Engineer: The target is an anti-sigma factor antagonist from Streptomyces, with this sequence: MSKTRTRSVPHPTEQPVRGATVLELRGEVDLARVPSLSARLDTLTAHGQPDLILDLRHVSFIDCAGLGVLCRARNRTLARQGRLRLVSDSGRFLRVLRHAGLSGVFEVHPHLPAGPTLTTATG

The starting design is a 66-residue minibinder: SLEELIARYSSSSDPRERRLGKLLKLFKEMRGIIKSPERRAEAIIGMAKLEGVEDPEEFARIVQSL

Folding the sequences together gives this model.
Amino acid sequence: MSKTRTRSVPHPTEQPVRGATVLELRGEVDLARVPSLSARLDTLTAHGQPDLILDLRHVSFIDCAGLGVLCRARNRTLARQGRLRLVSDSGRFLRVLRHAGLSGVFEVHPHLPAGPTLTTATG
Amino acid sequence: SLEELIARYSSSSDPRERRLGKLLKLFKEMRGIIKSPERRAEAIIGMAKLEGVEDPEEFARIVQSL
């Protein structure tokens, strides 16, 4: 069950979790951000069965360009029988999803899911 | 075609046309997710309102004819 003594690695925008890739986003996810974010997500969803977690808890703003990137990543992930999870506890983000007709479309968690990686008490 | 409109509007020097490009890109990705035409129309209208489009319902009618 518990296997890994994992420490948070703060600086990268990508953090591997056993079996899943965690990509932390911060600030505004809008048209200016789309080319770099889309390229990164296209890479992460290009092969295999992607298992991807997008951590949105520090995102302050997302518009329809950002939502389009999320939808594209979802479509690409599901086409490869993978899994896309979003992490957000923001009522504002959930309202944006609702206005776009995307309620229930994404797997959304309020914090990083308790996966097979656990932090042991030794630390 | 939808892809042609996306390319044209997204490369425009006019901010209003770039805004339409953003909405068209979202529509492209979303139409495979939301299968009901009625629900798609509601979503397009909602996003057009949030983006400040002058006539969101007309925009939605035009987009769905594509």

Where do they meet?

Analyst: The structures and binding effects here are all computed predictions, not measurements. Binder helices 2 and 3 lie against a target helix that includes C64, L67, G68, C71, R72 and N75. They also reach target L31 and a neighboring stretch from H99 to V105. Much of this surface is nonpolar, with acidic D63 at one end and basic R72 and R74 at the other. Each variant is compared with the reference, meaning the best design so far.

Engineer: Could I to K at position 33 boost the binder's affinity?

Analyst: No, it is predicted to reduce binding. Binder I33, in helix 2, rests against target C71, R74, N75 and V105. With lysine, the binder has no reliable placement, so its new contacts are unknown. A positive charge plausibly suits neither the nonpolar contacts nor nearby R74.

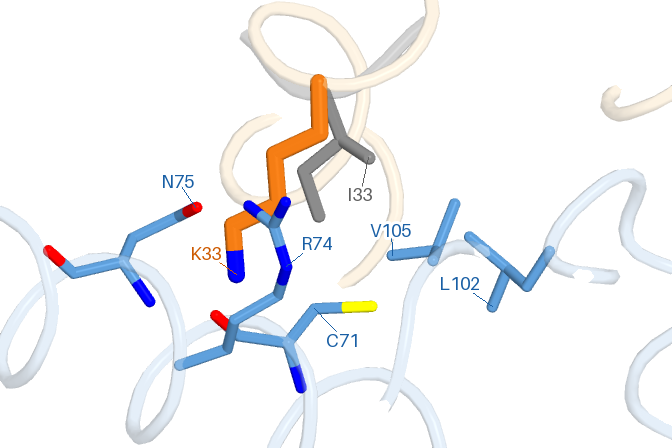
I to K at position 33, overlaid on the reference pose, with the old side chain gray, the new one orange and target C71, R74, N75, L102 and V105 blue. Each close-up shows one of several predicted models, with close polar atoms joined by dashes; the description keeps to bonds found in a majority of the models.

Engineer: Weaker or stronger: the binder with I to G at position 33?

Analyst: Weaker, by prediction, and how it docks is uncertain. Glycine removes the side chain that reaches target C71 and V105, and its flexibility tends to destabilize helices. Either effect could contribute.

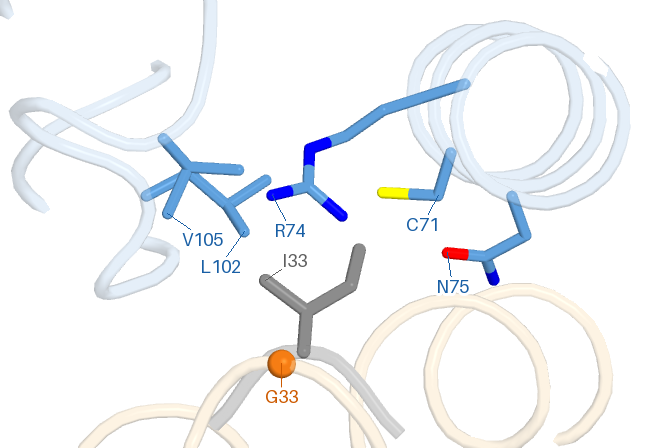
I to G at position 33, overlaid on the reference pose, near target C71, R74, N75 and V105.

Engineer: I'm deciding whether to order E to D at position 42. Does it bind better or worse than the reference?

Analyst: Neither; predicted binding is about the same. This helix 3 residue only grazes target H99, as either glutamate or aspartate. Shortening a peripheral side chain while keeping its charge seems to matter little. E42 stays.

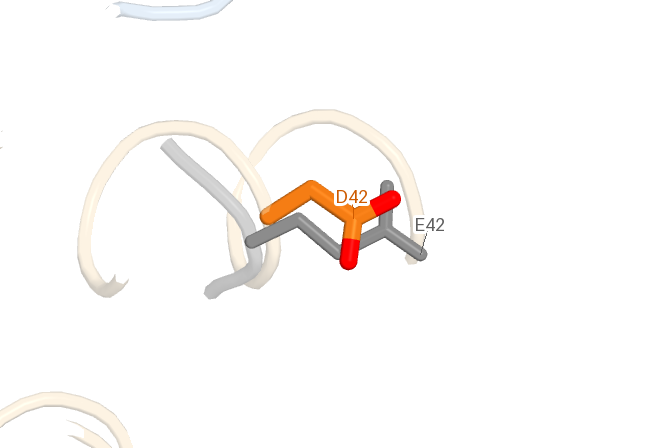
E to D at position 42, with no target residue close enough to draw.

Engineer: Would E to L at position 29 be worth keeping?

Analyst: No, modelled binding declines. Binder E29, in helix 2, lies against target R72 and forms a salt bridge with it. It also hydrogen bonds to target N75, including through a backbone contact. Leucine's side chain offers neither charge nor hydrogen bonding, which may explain the decline, though the variant's position is too uncertain to inspect.

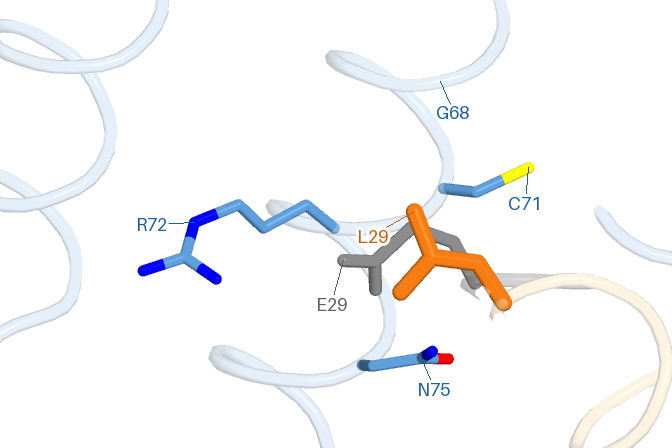
E to L at position 29, with target G68, C71, R72 and N75.

Engineer: Would A to K at position 43 bind better or worse?

Analyst: Worse than the reference, the prediction says. Binder A43, in helix 3, sits against target A100. No dependable arrangement emerges for lysine, and I suspect a long, charged side chain fits poorly where methyl groups meet.

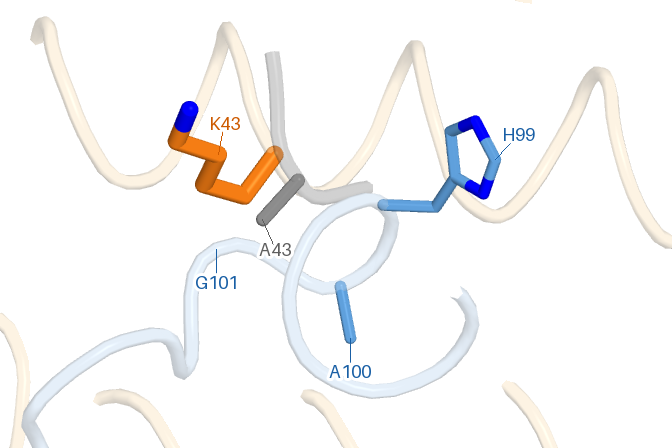
A to K at position 43, with target H99, A100 and G101.

Engineer: Relative to the reference, is I to Y at position 33 tighter or looser?

Analyst: Looser, as computed, with no trustworthy bound structure. Tyrosine offers plenty of nonpolar surface, but its rigid ring and hydroxyl may not fit the space isoleucine occupies by target C71 and V105.

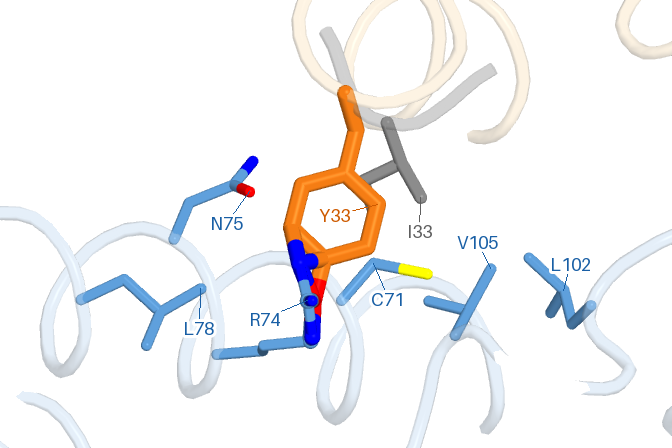
I to Y at position 33, with target C71, R74, N75, L78, L102 and V105.

Engineer: Could A to E at position 43 boost affinity?

Analyst: No, binding is expected to fall. The docking is again unclear, so I can't say what replaces alanine's contact with target A100. Since both charges fare worse here, the likely trouble is added bulk or burying a charge of either sign.

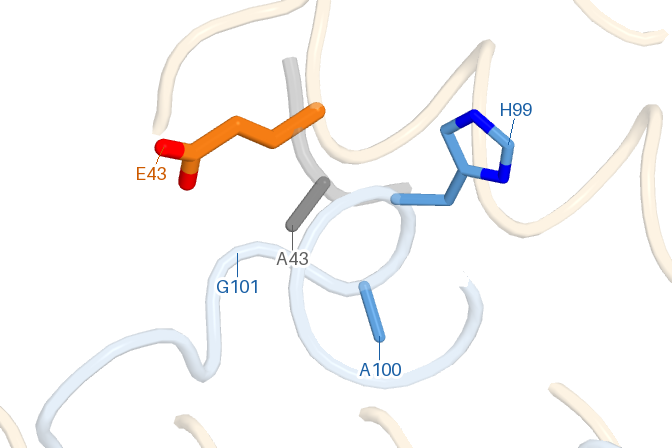
A to E at position 43, overlaid on the reference pose, near target H99, A100 and G101.

Engineer: Weaker or stronger: K to R at position 25?

Analyst: Stronger in the prediction, so this variant becomes the reference. Neither lysine nor arginine at this helix 2 position touches the target consistently, and both are positive. The contacts don't explain the gain.

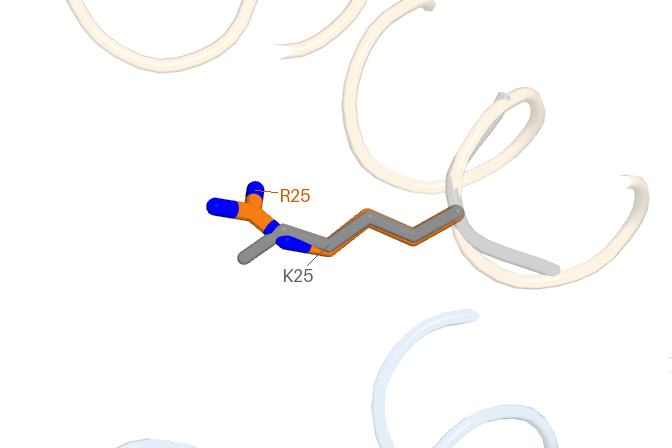
K to R at position 25, with no target residue close enough to draw.

Engineer: Suppose I order L to Q at position 26. Does it bind better or worse?

Analyst: Far worse; predicted binding drops sharply. Binder L26, in helix 2, nestles against target C64, L67 and G68. Because glycine has no side chain, G68 leaves room for leucine to approach the target helix closely. Glutamine gives no convincing complex, probably because its amide gives up water without finding good polar partners there.

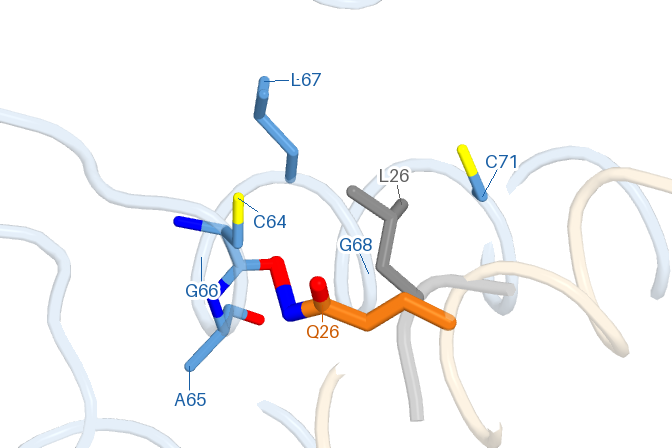
L to Q at position 26, with target C64, A65, G66, L67, G68 and C71.

Engineer: If K to A at position 22 were adopted, would it be worth keeping?

Analyst: Yes, computed binding improves greatly, and A22 joins R25 in the reference. Binder K22, in helix 2, touches target L31 and A65 and forms a salt bridge with D63. Alanine keeps only the A65 contact. Its small size may let the helix settle more comfortably, and it favors helical structure. Apparently the salt bridge doesn't repay the cost of accommodating lysine.

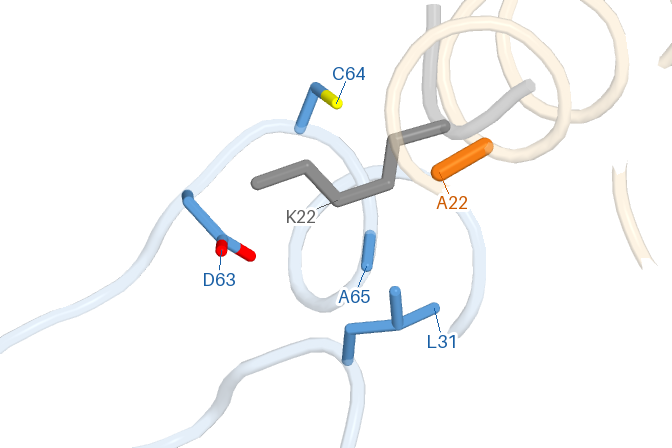
K to A at position 22, with target L31, D63, C64 and A65.

Engineer: Would G to S at position 46 bind better or worse?

Analyst: Better than the reference, as modelled. Binder G46, in helix 3, has no persistent target contact, whereas serine hydrogen bonds to the backbone of target H99. Binder L50 also regains a contact with H99 seen in the starting design. The small hydroxyl plausibly steadies this side of the interface. S46 is carried forward with A22 and R25.

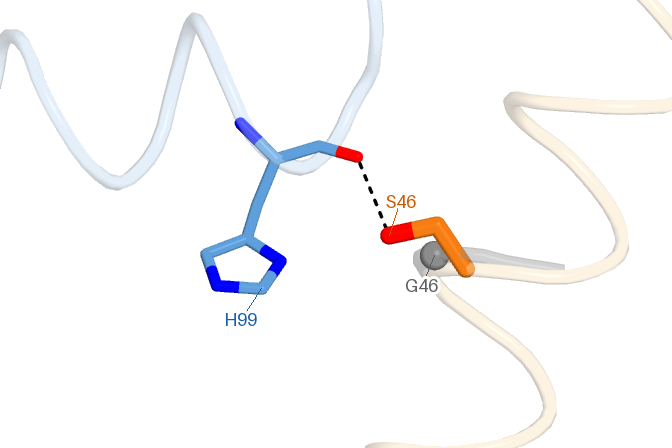
G to S at position 46, with target H99.

Engineer: Does M to W at position 30 make a tighter or a looser binder?

Analyst: Much looser, by prediction. In the reference, M30 of helix 2 leans on target L102. Tryptophan, though larger, merely brushes target A100 and L102. Flexible methionine can probably follow a surface that a broad, rigid ring cannot.

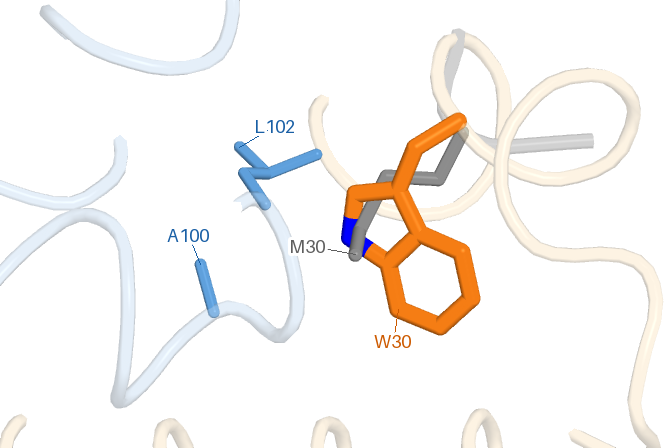
M to W at position 30, with target A100 and L102.

Engineer: With A22, R25 and S46 in place, could I to K at position 33 boost affinity?

Analyst: No, it is predicted to reduce binding greatly. This time the contacts can be read. Lysine still touches target V105 and hydrogen bonds to N75, but loses isoleucine's packing against C71, R74 and N75. Its charge also sits near that of R74. Repulsion and poorer packing likely outweigh the hydrogen bond.

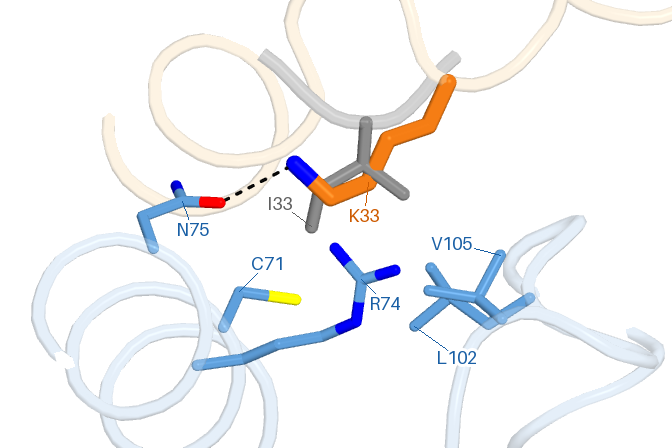
I to K at position 33, with target C71, R74, N75, L102 and V105.

Engineer: Weaker or stronger: A to F at position 22?

Analyst: Far weaker, as computed. Alanine touches only target A65, while phenylalanine also reaches L31 and V34. The added nonpolar contacts look attractive, but the ring may prevent the rest of helix 2 from seating well.

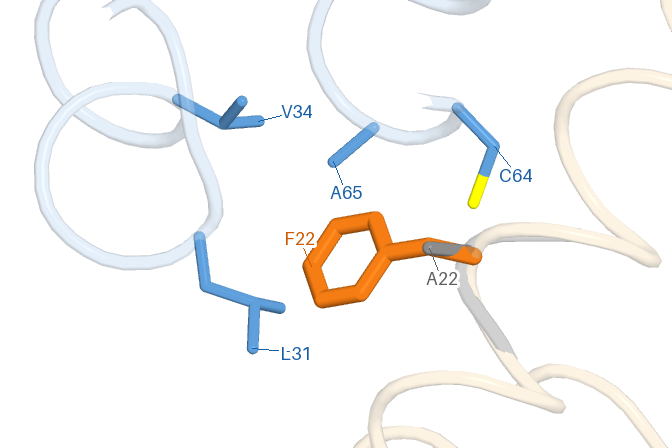
A to F at position 22, with target L31, V34, C64 and A65.

Engineer: I'm considering ordering I to Y at position 34. Better or worse than the reference?

Analyst: Much worse; expected binding drops steeply. Binder I34, in the loop after helix 2, rests on target G101. Tyrosine keeps that contact and hydrogen bonds to the backbone of target A100. Elsewhere, binder A43 picks up contact with A100, while binder I33 loses its packing against target N75. That suggests the ring shifts the binder unfavorably, though the contacts don't fully explain so large a loss.

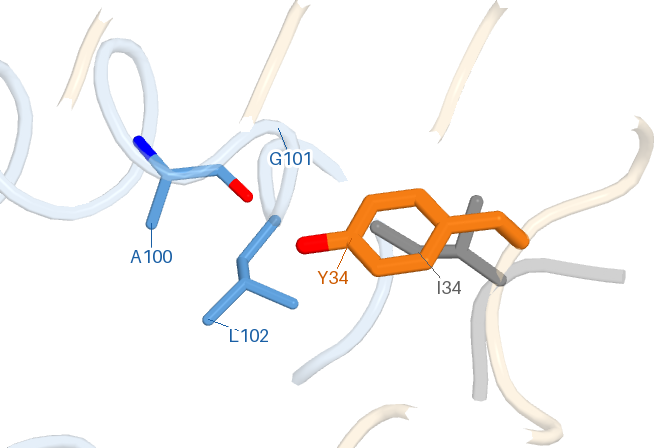
I to Y at position 34, with target A100, G101 and L102.

Engineer: Would A to I at position 22 be worth keeping?

Analyst: No, predicted binding declines sharply. Isoleucine adds target L31 and C64 to the A65 contact, and binder A43 meets target A100, but binder L26 loses touch with target G68. Extra bulk may lever helix 2 away there. Lysine, phenylalanine and isoleucine all trail alanine, which points to a preference for a small side chain.

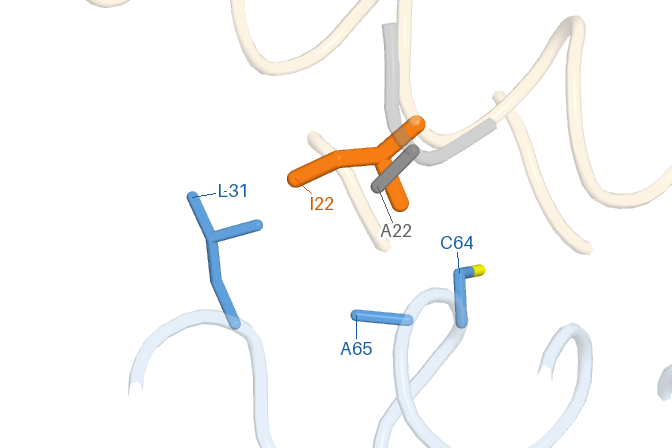
A to I at position 22, with target L31, C64 and A65.

Engineer: Which design ranks best overall?

Analyst: The one with three mutations: K to A at position 22, K to R at position 25 and G to S at position 46. It is predicted to bind far better than the start, and its interface is modelled with confidence.

Its sequence is: SLEELIARYSSSSDPRERRLGALLRLFKEMRGIIKSPERRAEAIISMAKLEGVEDPEEFARIVQSL

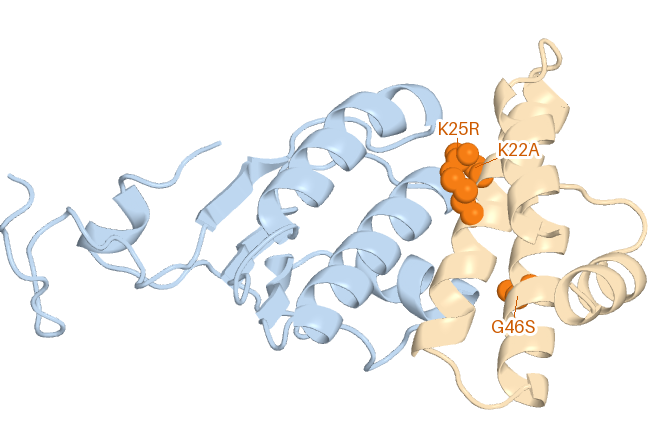
The final complex, with the target pale blue, the binder pale orange and the changed side chains A22, R25 and S46 as orange spheres.

Engineer: So what does this target want from a binder?

Analyst: The predictions favor a closely fitting nonpolar face on helix 2: binder L26 against target C64, L67 and G68, flexible M30 against target L102, and I33 against target C71 and V105. Binder I34 extends that face to target G101. Binder L23, M47, L50 and E51 also touch the target, but no variant tests them.

They favor polar groups with suitable partners, namely binder E29 with target R72 and N75, and binder S46 with the backbone of target H99. Alanine is preferred at binder positions 22 and 43. Arginine beats lysine at 25 for no evident reason, and either acidic residue serves at 42.

They disfavor bulk at binder position 22, glutamine at 26, leucine at 29, lysine or glycine at 33, long charged side chains at 43, and large aromatic rings at 30, 33 and 34. On this surface, how well a side chain fits appears to matter more than how many target residues it reaches.